# Mutating a minibinder against Thiamine S protein

The target is Thiamine S protein from a mine drainage metagenome, or possibly one domain of it.

Target sequence: MVEVHLDSWLREFGPPARETVGADSVDRLIDALEARYPRFRFKVRDETGRLRRYVRVFVDGEDVSRTSGLSTSLAGAHTIHILHSIAGG

Starting minibinder, 68 residues: PLSEFDRELFLSVFKARTRHFKIKDPAKYLPLAGKLFEDELAQGKTLAEAAFALEEELKEIAKEQRAQ

Backbone model:
Amino acid sequence: MVEVHLDSWLREFGPPARETVGADSVDRLIDALEARYPRFRFKVRDETGRLRRYVRVFVDGEDVSRTSGLSTSLAGAHTIHILHSIAGG
Amino acid sequence: PLSEFDRELFLSVFKARTRHFKIKDPAKYLPLAGKLFEDELAQGKTLAEAAFALEEELKEIAKEQRAQ
């Protein structure tokens, strides 16, 4: 189980500020959130299943853009942060 | 000093949140927000933790502006 921290923008789509989720990868974690909160669908991944460029995901403080993206393993992970950040600003 | 990657994240969050929370005169708060972000990192906080702390501070600023 990991603790998922969501920013104020993402929380408008149903999930609380902190949510406990069981998942073995970032992709599966987002699947679980979308299943629990239908309004969350397509807020983090686009319609093709790719991480939106203005969304940052951190696994124990490490930005997944520096690891394996959505395939990044959550084995041994404790805390996930997801935040909406306007790229190109 | 902040790396280019850290600075880009800081600026993106600052711009997004000052717009979202409708903070008046957001440029006024840039030095304070930058110092908060840097202080979080200097205390050993992760980049993500510093970004969330920044969000909370900006939310409080917006709340105070609306109370005036």

The target's site combines a strand surface around F58, H81 and L83, a largely polar stretch from D7 to E12, and a terminal loop carrying I86. The binder faces it with helices 1 and 3.

Every structure and binding effect described here is predicted by computation rather than measured. Each candidate is made from, and compared with, the parent sequence, meaning the best design so far.

## 1. H20Y

H20Y is expected to help greatly. In binder helix 1, histidine hydrogen-bonds to target E12. Tyrosine keeps that bond, adds one to the target's S8 backbone, and lies against S8, W9, E12 and H84, probably thanks to its longer reach. Binder L9 and R17 also gain packing. H20Y joins the parent sequence.

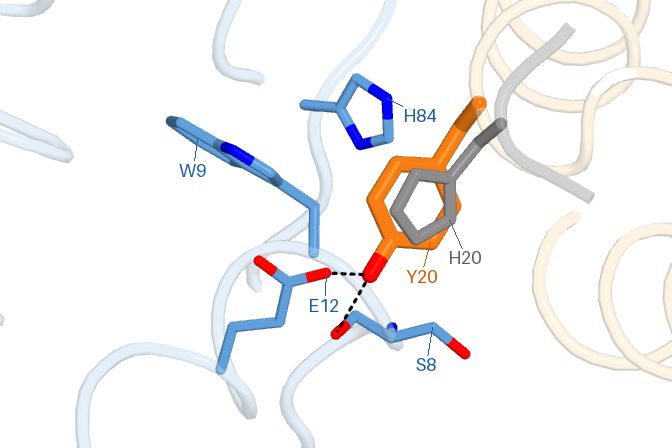
H20Y is shown with the old side chain gray, the new one orange, and target S8, W9, E12 and H84 blue. The close-ups each come from a single predicted structure, whose polar contacts are dashed; a bond that most other predictions lack is treated as absent in the text.

## 2. F21Y and E55R

Together, F21Y and E55R are predicted to be severely damaging. Binder F21 touches target S8, while binder E55 hydrogen-bonds to S8 and forms a salt bridge with target R11. The candidate cannot be placed reliably. Arginine might repel R11, but neither mutation is tested alone.

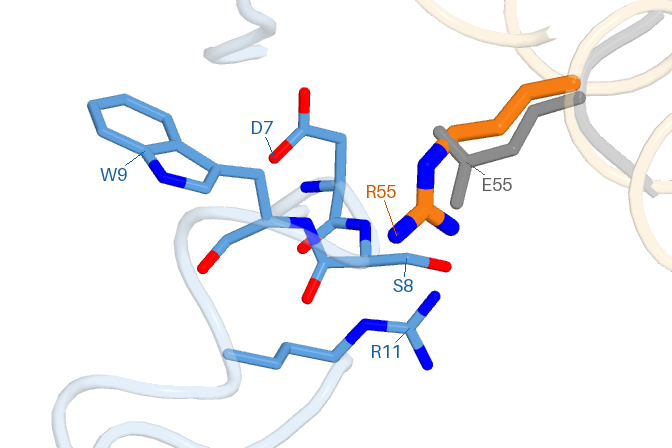
E55R is overlaid on the parent's pose beside target D7, S8, W9 and R11.

## 3. R17L

With R17L, predicted affinity falls sharply. The helix 1 arginine pairs with target D7 and hydrogen-bonds to the target's H84 backbone. Leucine can do neither and may suit these polar surroundings poorly, although no dependable bound structure emerges to confirm this.

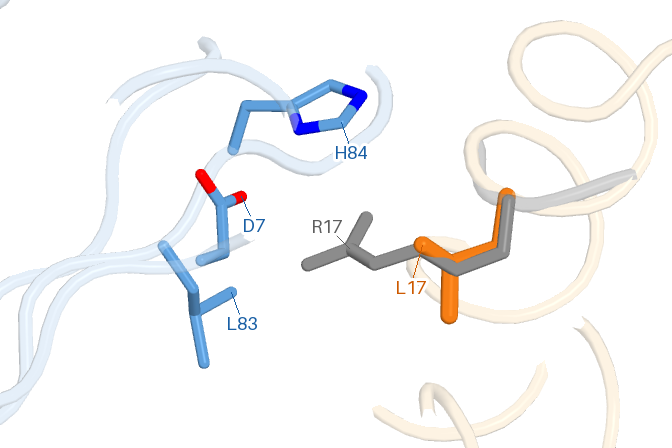
R17L is superimposed on the parent's pose near target D7, L83 and H84.

## 4. K15L and Y20R

Combining K15L with Y20R is expected to hurt badly. Binder position 15 loses its contact with target I86. The new arginine forms a salt bridge with target E12 and touches W9, but gives up tyrosine's contacts with S8 and H84. Packing also thins elsewhere on helix 1, and either mutation could be responsible.

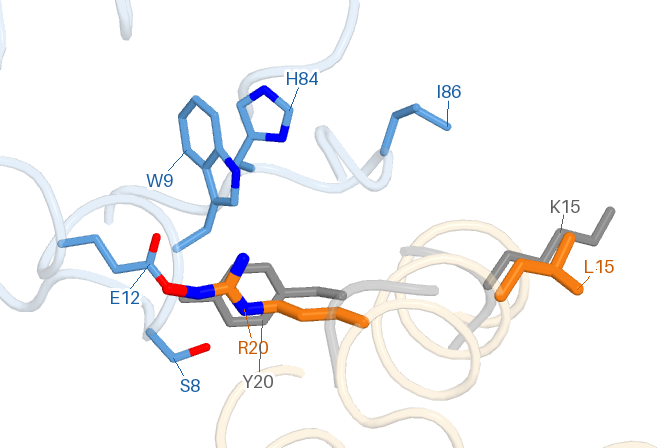
Y20R and K15L appear with target S8, W9, E12, H84 and I86.

## 5. Y20F

Y20F is predicted to be damaging. Phenylalanine still rests against target S8, W9 and E12, but the hydrogen bonds and the contact with target H84 disappear. Since only a hydroxyl is removed, that group appears to supply part of tyrosine's advantage.

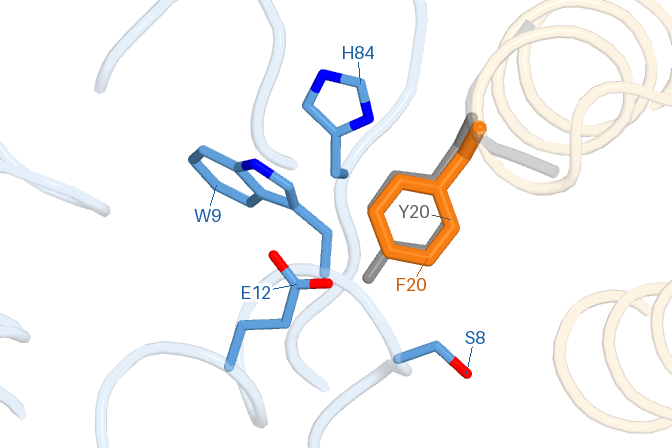
Target S8, W9, E12 and H84 accompany Y20F.

## 6. E55T

Predicted affinity falls steeply with E55T, and the binder's placement becomes uncertain. Threonine, short and neutral, cannot reproduce the salt bridge from helix 3 to target R11 and may not reach target S8.

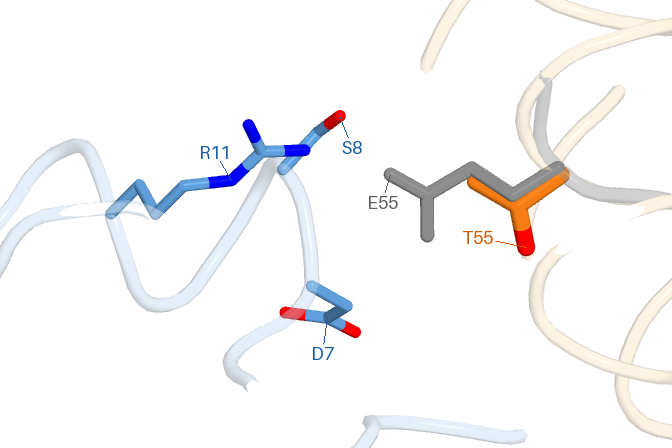
E55T is laid over the parent's pose by target D7, S8 and R11.

## 7. A16S

A16S is expected to hurt. The helix 1 alanine nestles against target H84, S85 and I86, whereas serine only grazes H84 and I86. Binder F5, L9 and R17 also lose packing, although binder E56 gains a salt bridge to target R11. This snug spot seems to prefer a nonpolar side chain.

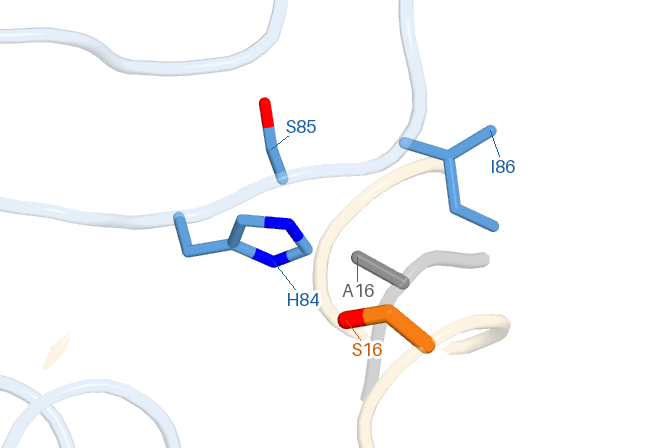
A16S is drawn beside target H84, S85 and I86.

## 8. A48P

A48P is predicted to be advantageous. Alanine contacts target F58 and H81, and proline keeps both while adding G61. Proline often disrupts helices, but this position lies at the beginning of helix 3, where its rigid ring is probably easy to accommodate. A48P is carried forward.

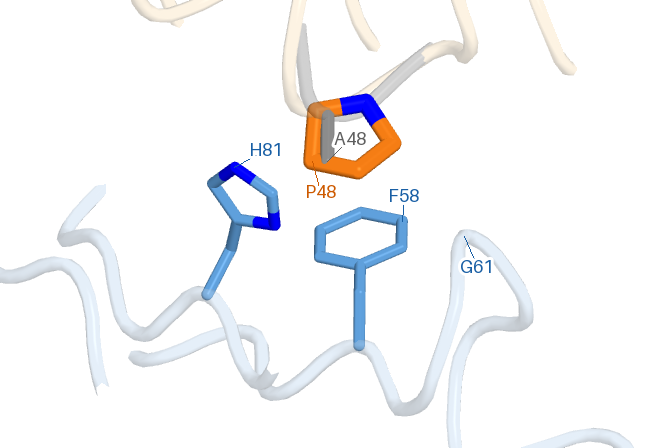
A48P appears with target F58, G61 and H81.

## 9. F52N

F52N makes predicted affinity fall a long way. From helix 3, phenylalanine spans target H5, L6, D7, H81 and L83. The candidate yields no trustworthy complex, plausibly because a small polar amide cannot cover that broad surface.

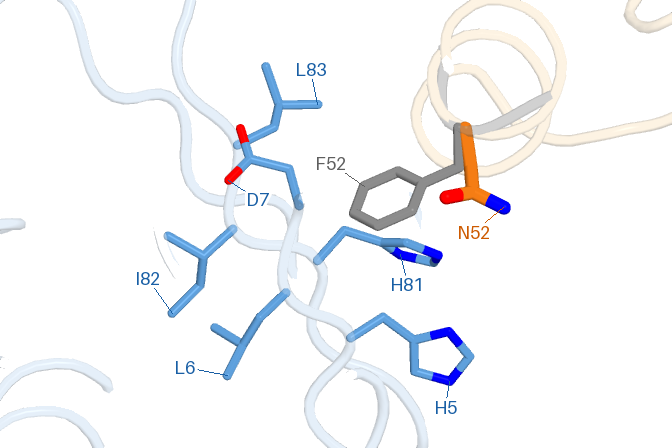
F52N is overlaid on the parent's pose with target H5, L6, D7, H81, I82 and L83.

## 10. K28R

K28R is predicted to be tolerated, with no clear gain. Neither side chain makes lasting contact with the target from helix 2, and the charge is conserved. The parent sequence keeps lysine.

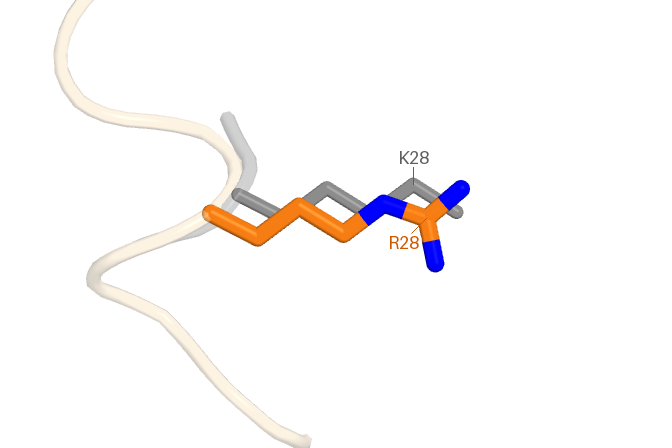
K28R is shown with no target residue near enough to draw.

## 11. L9F and V13T

Predicted affinity rises with L9F and V13T, both in helix 1. Leucine touches target F58, while phenylalanine also reaches R56 and L83. Valine and threonine alike only brush L83, and binder R17 shifts its packing from target H84 to L83. The larger ring is a plausible explanation, but its contribution is not isolated. Both mutations enter the parent sequence.

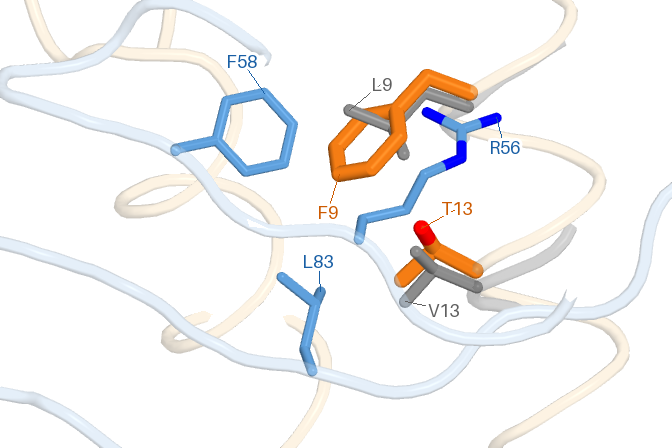
L9F and V13T are drawn with target R56, F58 and L83.

## 12. R17Q

R17Q leaves predicted affinity about level and is not adopted. Glutamine retains none of arginine's steady contacts with target D7, L83 and H84, so the contacts do not explain the result. The salt bridge appears dispensable in this parent sequence.

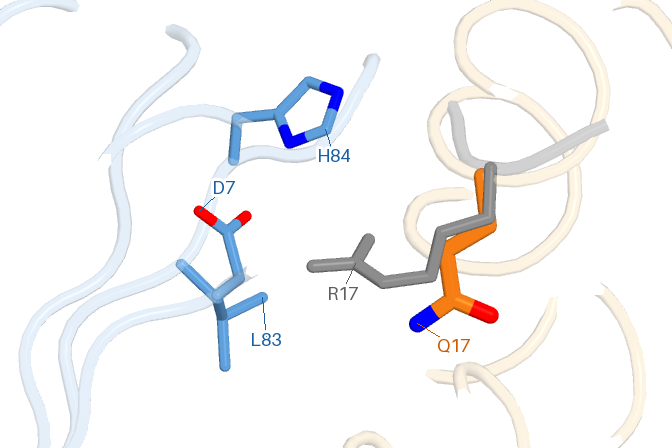
Target D7, L83 and H84 are shown around R17Q.

## 13. Y20H

The reversion Y20H is expected to hurt greatly. Histidine hydrogen-bonds to target E12 and touches W9, but loses S8 and H84, while binder R17 slips off target L83. The bond to E12 seems insufficient without tyrosine's other contacts.

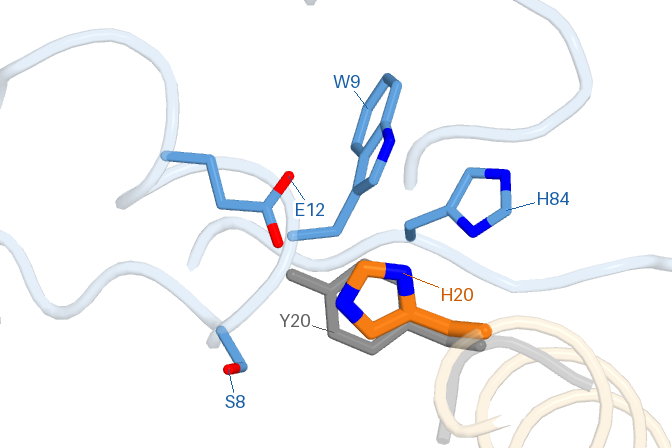
Y20H appears beside target S8, W9, E12 and H84.

## 14. P48I

P48I is predicted to be highly damaging. Proline fits against target F58, G61 and H81, whereas the isoleucine candidate has no convincing bound arrangement. Its branched side chain may be too bulky for so close an approach.

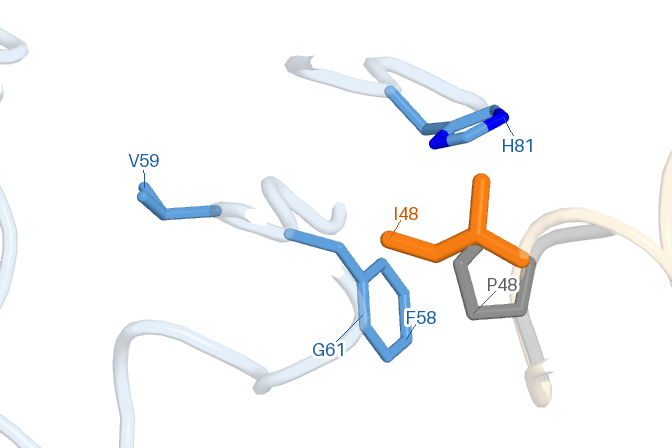
P48I is superimposed on the parent's pose near target F58, V59, G61 and H81.

## 15. A16V and P48Y

With A16V and P48Y, predicted affinity falls sharply, and the binding geometry is unresolved. Both enlarge compact binder residues, one facing target H84 to I86 and the other facing target F58, G61 and H81. Crowding at either could account for the loss.

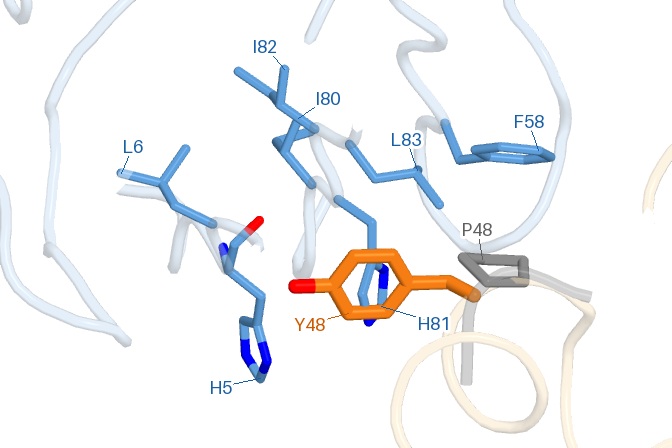
P48Y is laid over the parent's pose among target residues including H5, F58, H81 and L83.

## 16. P48L

P48L is expected to hurt severely. No reliable structure shows what replaces proline's contacts with target F58, G61 and H81. Leucine generally suits helices, so excess size is a likelier cause, consistent with isoleucine and tyrosine here.

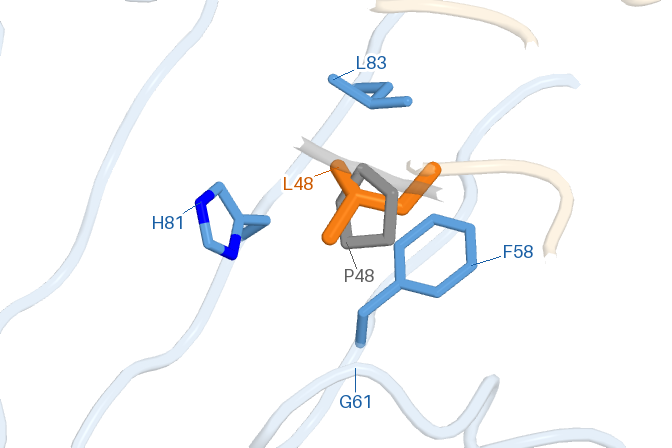
P48L is shown with target F58, G61, H81 and L83.

## 17. E55D

Predicted affinity falls with E55D. Aspartate preserves the hydrogen bonds to target S8 and the salt bridge to R11, which binder E56 now also engages. However, it stops packing against target D7 and S8 while remaining near D7's negative charge. Glutamate's extra methylene therefore seems useful.

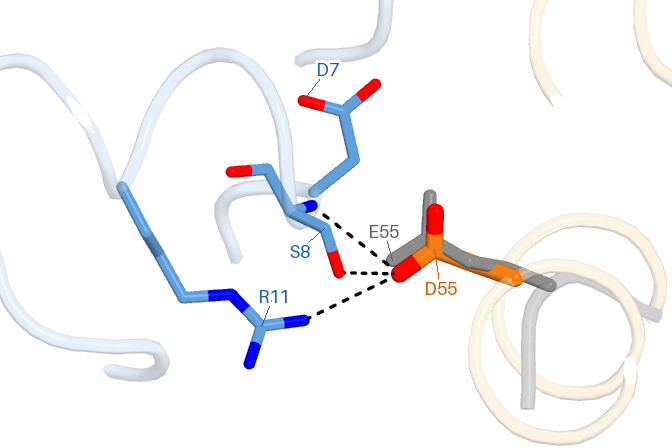
Target D7, S8 and R11 accompany E55D.

## 18. K15R and R17V

The pair K15R and R17V is predicted to be strongly damaging. Binder position 15 lets go of target I86, and position 17 of target D7, L83 and H84. Binder S12 trades its backbone hydrogen bond and packing with I86 for a bond to target S85, and binder A16 loses H84. The hold on the terminal loop appears to loosen, through either mutation or both.

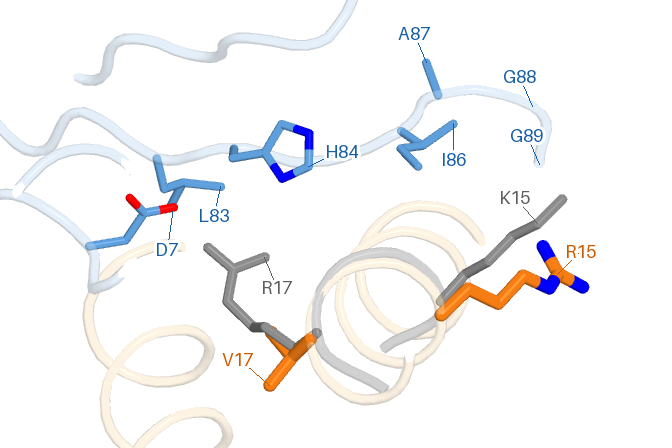
K15R and R17V appear with target D7, L83, H84 and I86 through G89.

## 19. R19E

R19E is predicted to be tolerated, without clear benefit, and is not kept. The helix 1 arginine leans on target I86, which glutamate scarcely reaches, suggesting that this contact contributes little.

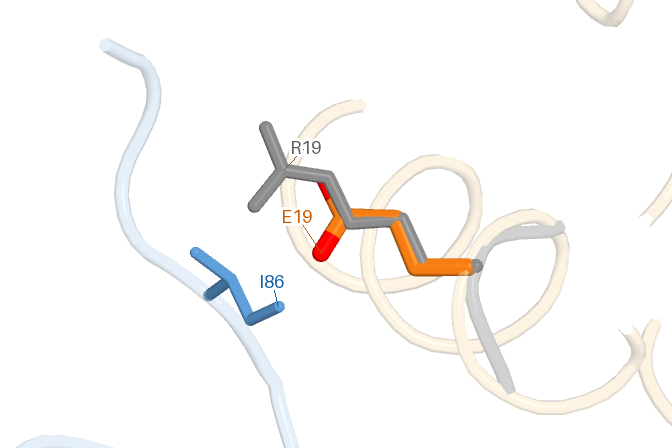
R19E is drawn beside target I86.

## What the target wants from a binder

The best design is candidate 11, carrying L9F, V13T, H20Y and A48P. Its interface is modelled with confidence, and it is predicted to bind far better than the starting design.

Final sequence: PLSEFDREFFLSTFKARTRYFKIKDPAKYLPLAGKLFEDELAQGKTLPEAAFALEEELKEIAKEQRAQ

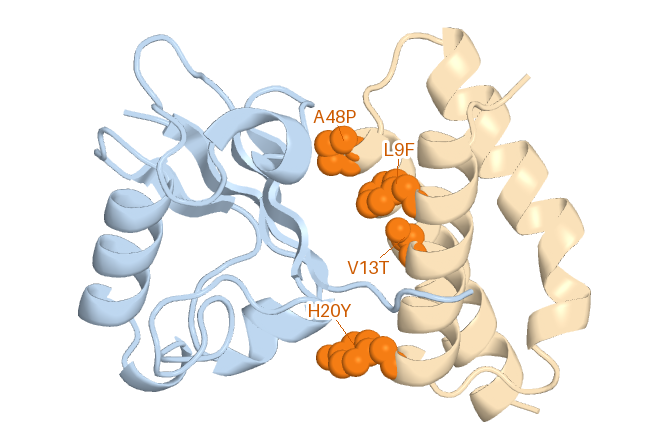
The final complex shows the target pale blue, the binder pale orange, and side chains changed from the start as orange spheres.

On binder helix 1, the predictions favor tyrosine at 20, with its ring and hydroxyl engaging the target's S8 to E12 stretch, and a small nonpolar alanine at 16. Binder S12 and K15 contact target I86, though their individual importance is untested. Phenylalanine at 9 broadens coverage of the target's strands, but its support comes only alongside threonine at 13. Position 17 seems to prefer a long polar residue, arginine or glutamine, although leucine and glutamine are tried in different parent sequences.

On helix 3, the predictions favor compact proline at 48, a broad hydrophobic ring at 52, and glutamate at 55 to engage target S8 and R11. They argue against bulk at 48, a small polar residue at 52, and shortening or removing the acid at 55. On helix 1, they likewise discourage serine at 16, aliphatic residues at 17, and histidine or phenylalanine in place of tyrosine at 20.